# Fitting a minibinder to a Bacteroidota N-acetyltransferase

The site on this N-acetyltransferase from Bacteroidota posed a mixed chemical problem. Methionines and aromatic rings, which favor burial, lay beside arginines and lysines, which need water or polar partners. An 80-residue helical minibinder had to accommodate both. All structures and outcomes here were computed by a prediction model, not measured, and real binding may differ.

Target sequence: MEIEITNNKQNGQFEYRTDEHLAYLAYRMRKKTMFFMHTKVPDELAGQGIASALASTALNYAKEKKYQIAVMCPFVSGYVEKHPEWHELYDDEYHEHFRKPRRP

Starting binder: SEEFLKRVMDEGLERMFDEVDKGKGDEVYRRFADRVDEYGLRLSPLQEFFMFYVLAKAEEYGLSEEEVEELVRFFERLFQ

Each round mutated the parent, the best design so far, and only a predicted improvement was carried forward.

## Round 1: M16Y and D34W

Binder Met16, in helix 1, rested against target Met72 and Tyr94, while Asp34, in helix 2, grazed target Arg103. With M16Y and D34W introduced, predicted affinity fell sharply. No reliable pose emerged, so crowding by either larger ring remained a guess.

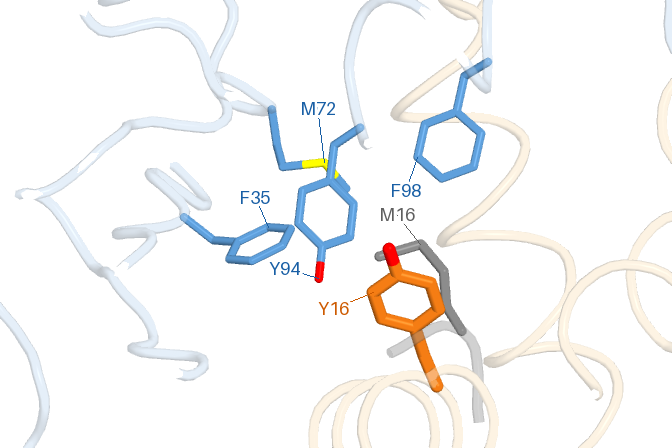
M16Y beside target Phe35, Met72, Tyr94 and Phe98, with the old side chain gray, the new one orange and target residues blue. Each close-up shows one of several predicted models, with close polar atoms joined by dashes; some don't hold up in repeat predictions, and the text doesn't count them.

## Round 2: F79K

Binder Phe79, in helix 4, lay against target Met37 and Met72. As a result of F79K, modelled affinity decreased. The lysine found no lasting partner, and the binder shifted, bringing its Glu2 to target Tyr24 and Lys40 but losing contacts elsewhere. A charged group probably suited the greasy methionines poorly.

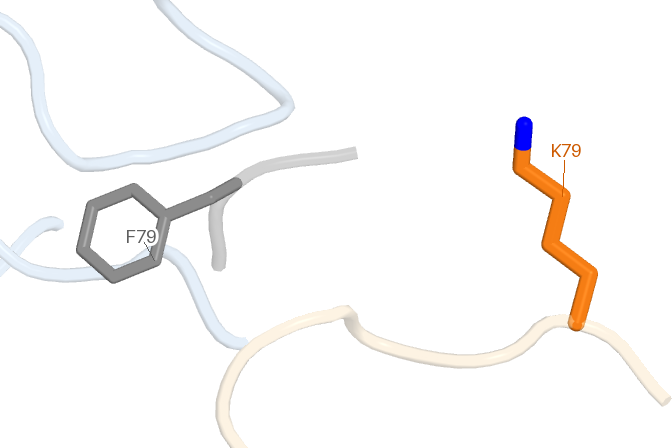
F79K, with the old binder laid onto the new pose.

## Round 3: D37S and L78S

Binder Asp37, in helix 2, had no stable target contact; Leu78, in helix 4, leaned on target His38 and hydrogen-bonded to it through the backbone. Together, D37S and L78S weakened predicted affinity. Ser78 kept the hydrogen bond but lost the packing, a plausible cause, although D37S may have contributed.

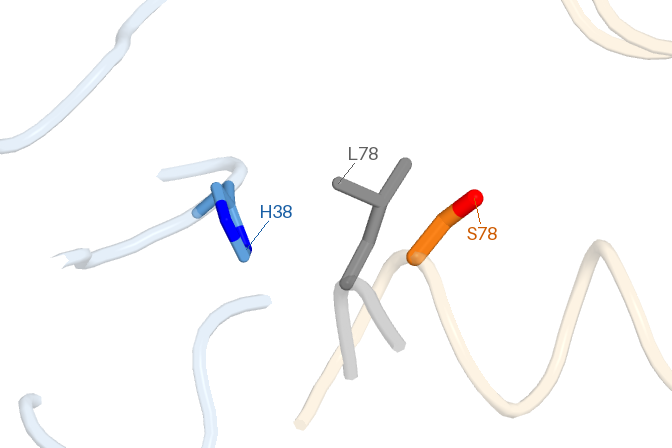
L78S beside target His38.

## Round 4: L13F and L78I

Binder Leu13, in helix 1, touched target Arg28 and Met37, and Leu78 met target His38. With L13F and L78I, computed binding came out far weaker than the parent's. Ile78 lost the backbone hydrogen bond. Phe13 additionally reached target Phe35, yet binder Met16 and Val20 lost contacts, suggesting that the ring may have nudged helix 1.

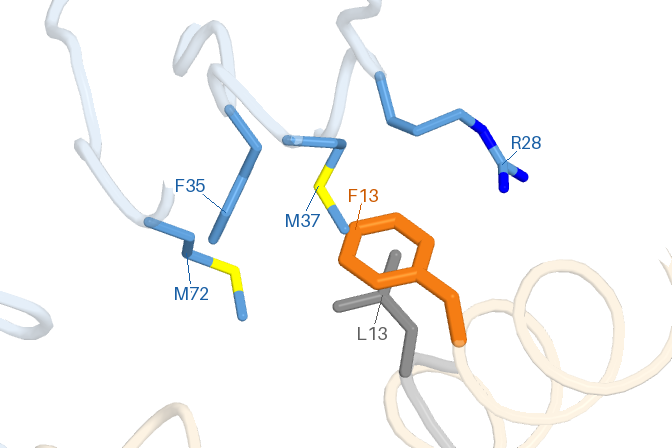
L13F among target Arg28, Phe35, Met37 and Met72.

## Round 5: D26E and P45E

Binder Asp26, in helix 2, had no regular partner on the target, whereas Pro45, in helix 3, rested on target Arg99. Once D26E and P45E were introduced, expected affinity dropped steeply. The binder could not be placed confidently, leaving no contacts to explain the loss.

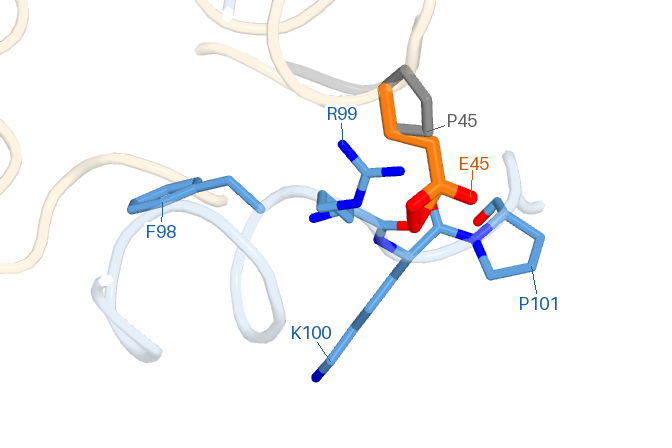
P45E near target Phe98, Arg99, Lys100 and Pro101.

## Round 6: D21W and F79L

Binder Asp21, in helix 1, formed salt bridges with target Arg30 and Lys31, and Phe79 covered target Met37 and Met72. As a result of D21W and F79L, predicted affinity decreased greatly. No dependable pose was found. Losing the charge, shrinking the hydrophobic side chain, or both could have been responsible.

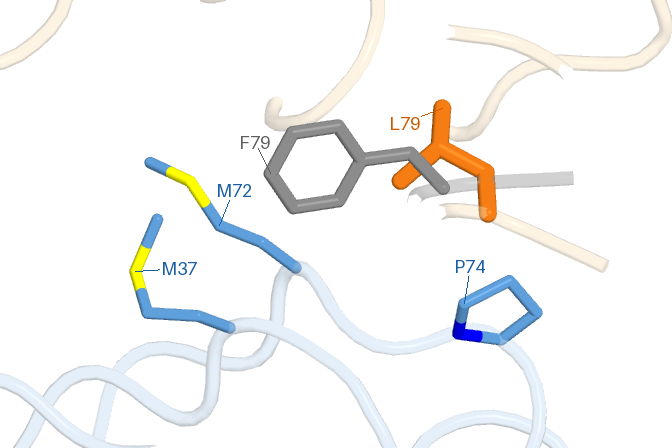
F79L near target Met37, Met72 and Pro74.

## Round 7: V20N and Q80M

Binder Val20, in helix 1, nestled against target Glu93, Tyr94 and Phe98; the terminal Gln80 brushed target Pro74. The pairing of V20N and Q80M lowered modelled affinity. Met80 remained peripheral, and Asn20 retained only target Tyr94, now with a hydrogen bond. That bond perhaps failed to repay the lost nonpolar contact.

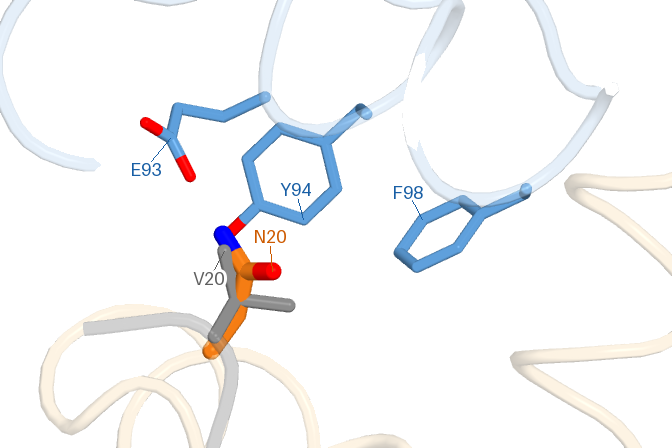
V20N beside target Glu93, Tyr94 and Phe98.

## Round 8: E48A

Binder Glu48, in helix 3, made no persistent contact with the target. With E48A, predicted binding came out much weaker than the parent's. The pose became uncertain, and the contacts did not explain why. The glutamate may have mattered through overall charge or the binder's own fold.

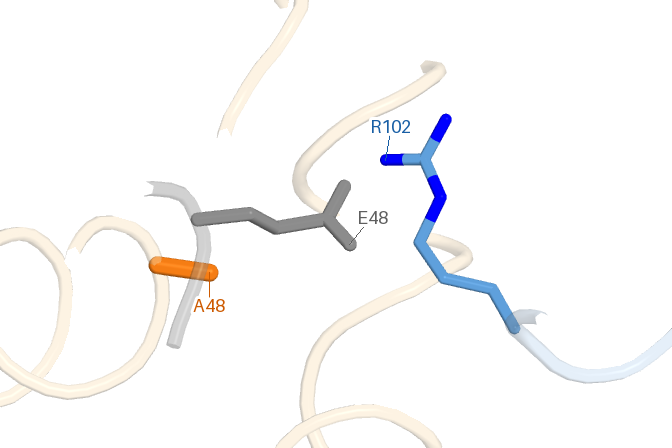
E48A near target Arg102, with the variant laid onto the parent's pose.

## Round 9: D21E

Binder Asp21 paired with the positive charges of target Arg30 and Lys31. With D21E introduced, predicted affinity rose, and this variant became the parent.

Glu21 kept the salt bridge to Arg30 and lay along Lys31. Target Phe98 gained contact with binder Pro45 and Leu46 while losing binder Val20. The extra methylene probably added reach and packing surface without sacrificing the charge.

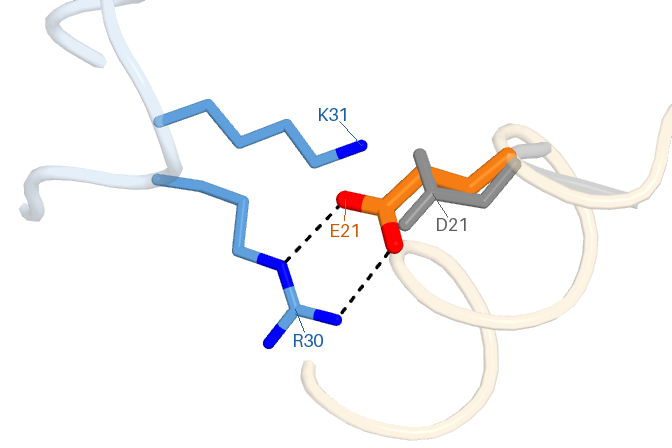
D21E beside target Arg30 and Lys31.

## Round 10: F49R and L78R

Binder Phe49, in helix 3, touched target Phe98, and Leu78 touched target His38. Following F49R and L78R, computed affinity decreased. Arg49 kept its contact and hydrogen-bonded to the backbone of target Glu93, but Arg78 only skimmed His38, and binder Pro45 and Leu46 left Phe98. Lost packing, or added positive charge near a basic surface, may have outweighed the new bond.

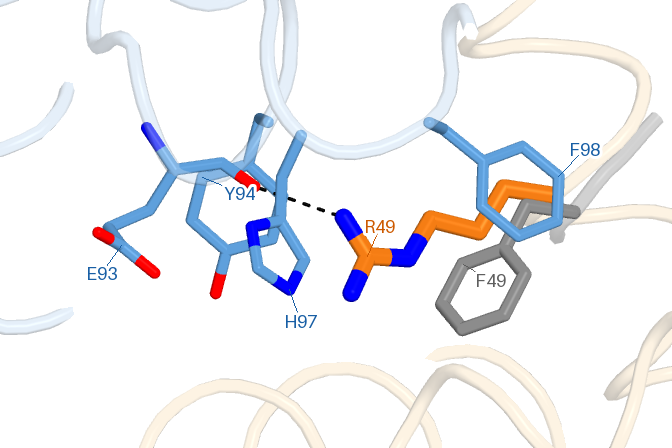
F49R near target Glu93, Tyr94, His97 and Phe98.

## Round 11: F17A

Binder Phe17, in helix 1, lay across target Arg30 and Phe35. On its own, F17A weakened predicted affinity. Alanine still touched Arg30 but not Phe35, which binder Leu13 now contacted, and binder Glu14 lost its salt bridge to target Arg28. The ring apparently supplied packing that a methyl group could not.

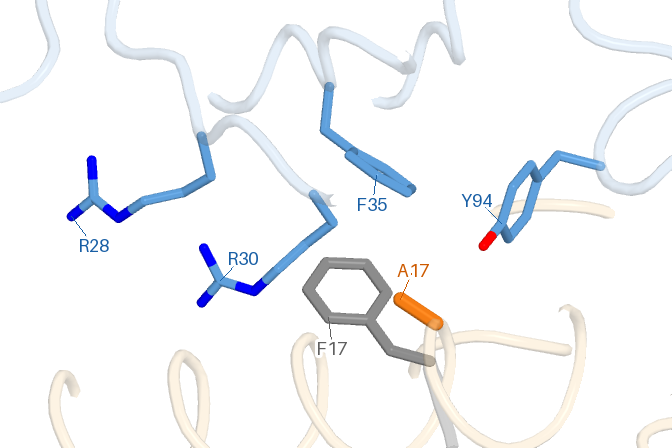
F17A near target Arg28, Arg30, Phe35 and Tyr94.

## Round 12: G25T and F49L

Binder Gly25, in helix 2, had no stable target contact, while Phe49 rested on target Phe98. With G25T and F49L, modelled binding came out stronger than the parent's, and both joined D21E in the new parent.

Thr25 lightly touched target His97, Leu49 had no lasting target contact, and binder Phe50 picked up target Met37. A subtle reseating of the helices might explain the gain, but neither mutation could be credited alone.

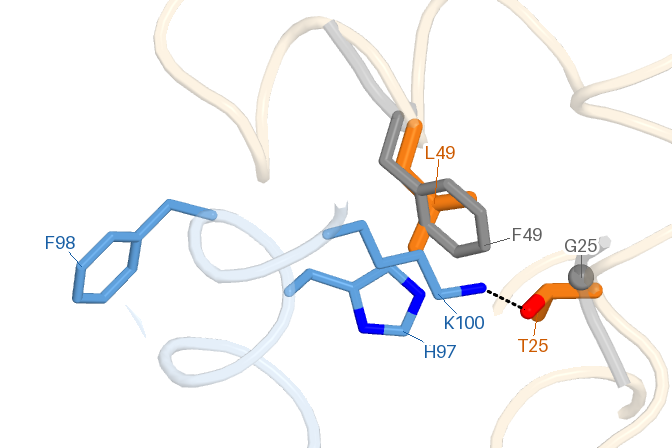
F49L and G25T near target His97, Phe98 and Lys100.

## Round 13: Y53F

Binder Tyr53, in helix 3, did not consistently touch the target. With Y53F introduced, expected affinity held roughly steady, so the parent kept its tyrosine. Phenylalanine found no partner either, suggesting that the hydroxyl mattered little to the interface.

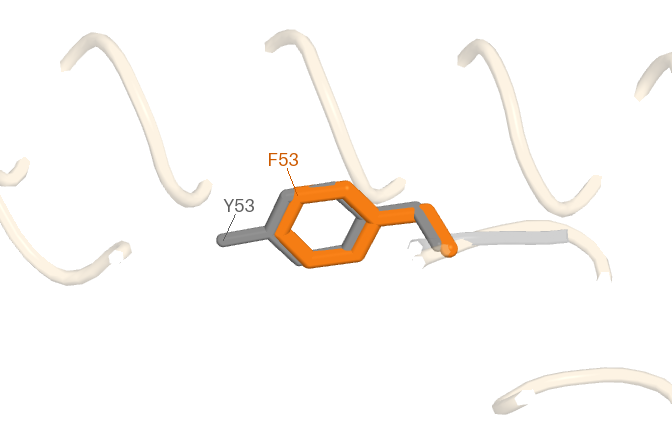
Y53F on the binder.

## Round 14: E21F and L78F

In this parent, Glu21 formed salt bridges with target Arg30 and Lys31, and Leu78 met target His38. As a result of E21F and L78F, predicted affinity decreased sharply. The new rings still touched Lys31 and His38, respectively, but the salt bridges vanished and binder Phe50 left target Met37. Lost charge pairing was a likely cause, although position 78 changed too.

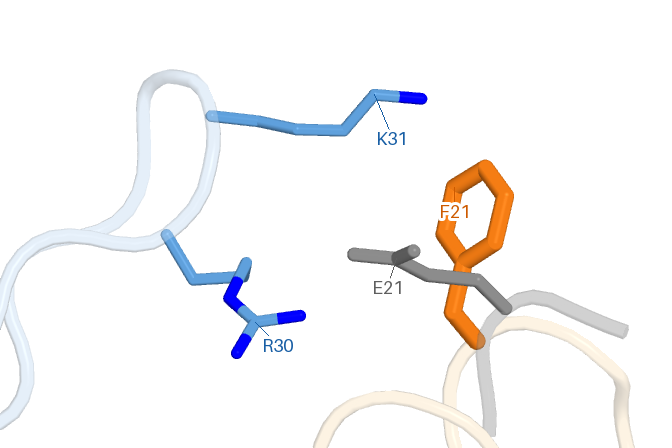
E21F beside target Arg30 and Lys31.

## Round 15: L13Q and F52S

Binder Leu13 sat against target Arg28 and Met37; Phe52, in helix 3, had no regular target contact. Combining L13Q and F52S greatly weakened computed affinity. Gln13 kept both neighbors and added a hydrogen bond to Arg28, while Ser52 remained unengaged. The contacts did not explain the loss, though burying an amide or removing a ring that supported the fold could have been costly.

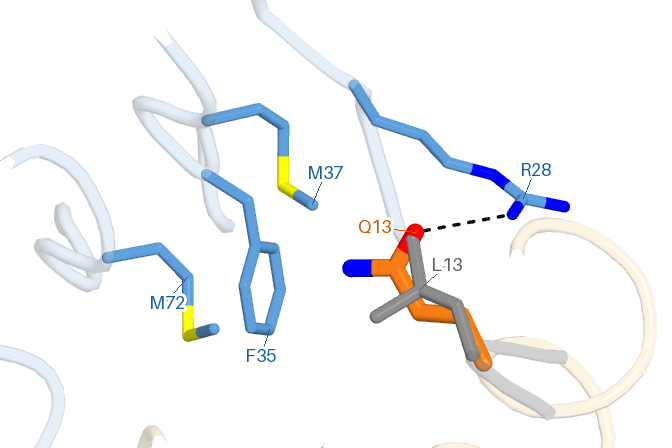
L13Q among target Arg28, Phe35, Met37 and Met72.

## Round 16: V20N and A33F

Binder Val20 touched target Glu93 and Tyr94, while Ala33, in helix 2, had no steady target partner. With V20N and A33F, predicted binding came out far weaker than the parent's. Phe33 reached target Pro101, but Asn20 kept only Tyr94. Binder Glu14 lost its salt bridge to target Arg30, and binder Glu21 its packing against target Lys31. As in round 7, asparagine may have loosened helix 1, but it was never tested alone.

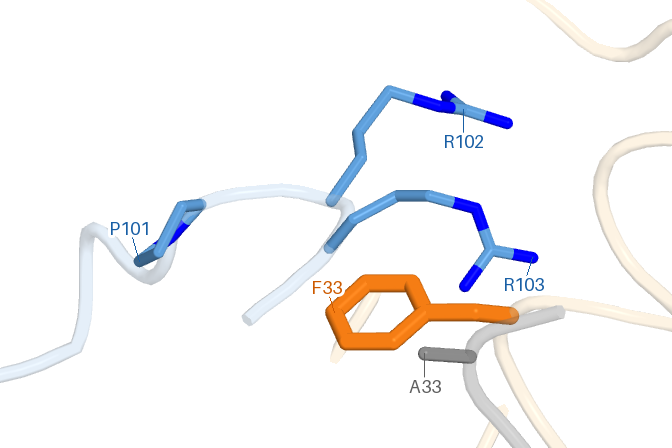
A33F near target Pro101, Arg102 and Arg103.

## The resulting design

The best design came from round 12 and carried D21E, G25T and F49L. It was predicted to bind better than the starting binder, with a confidently modelled interface.

Final binder: SEEFLKRVMDEGLERMFDEVEKGKTDEVYRRFADRVDEYGLRLSPLQELFMFYVLAKAEEYGLSEEEVEELVRFFERLFQ

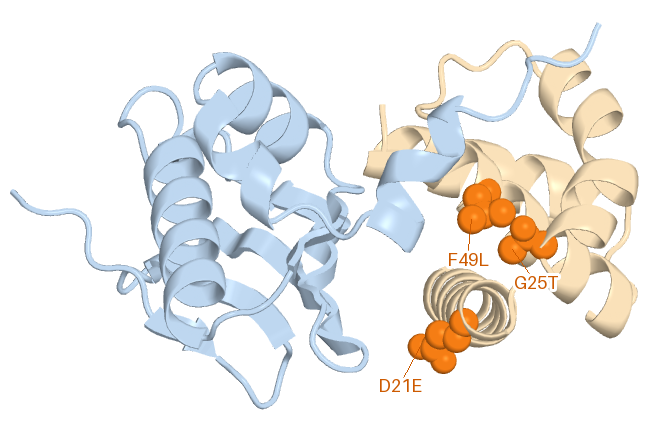
The final complex, with the target pale blue, the binder pale orange and the side chains changed by D21E, G25T and F49L as orange spheres.

## What this target wants from a binder

The predictions favored a hydrophobic center. Binder Leu13, Leu46, Phe50 and Phe79 covered the patch around target Met37 and Met72, with binder Gln47 hydrogen-bonding to the Met72 backbone. Around them, the favored design placed an aromatic Phe17 against target Arg30 and Phe35, nonpolar Met16 and Val20 against target Tyr94, Pro45 against target Phe98, and Leu78 against target His38.

They also favored an acidic edge on helix 1, where Asp10, Glu14, Asp18 and Glu21 faced the target's Arg28, Arg30 and Lys31. Glutamate was preferred to aspartate at binder position 21, and Thr25 and Leu49 were favored as a pair.

The clearest things to avoid in the binder were lysine at 79, trimming Phe17 to alanine, and doing the same to Glu48 despite its lack of steady contact. Paired mutations argued less directly against aromatics at 21, asparagine at 20, and replacing Leu13 or Leu78. A new hydrogen bond did not by itself signal better predicted binding: variants that gained one by replacing a nonpolar interface residue fared worse.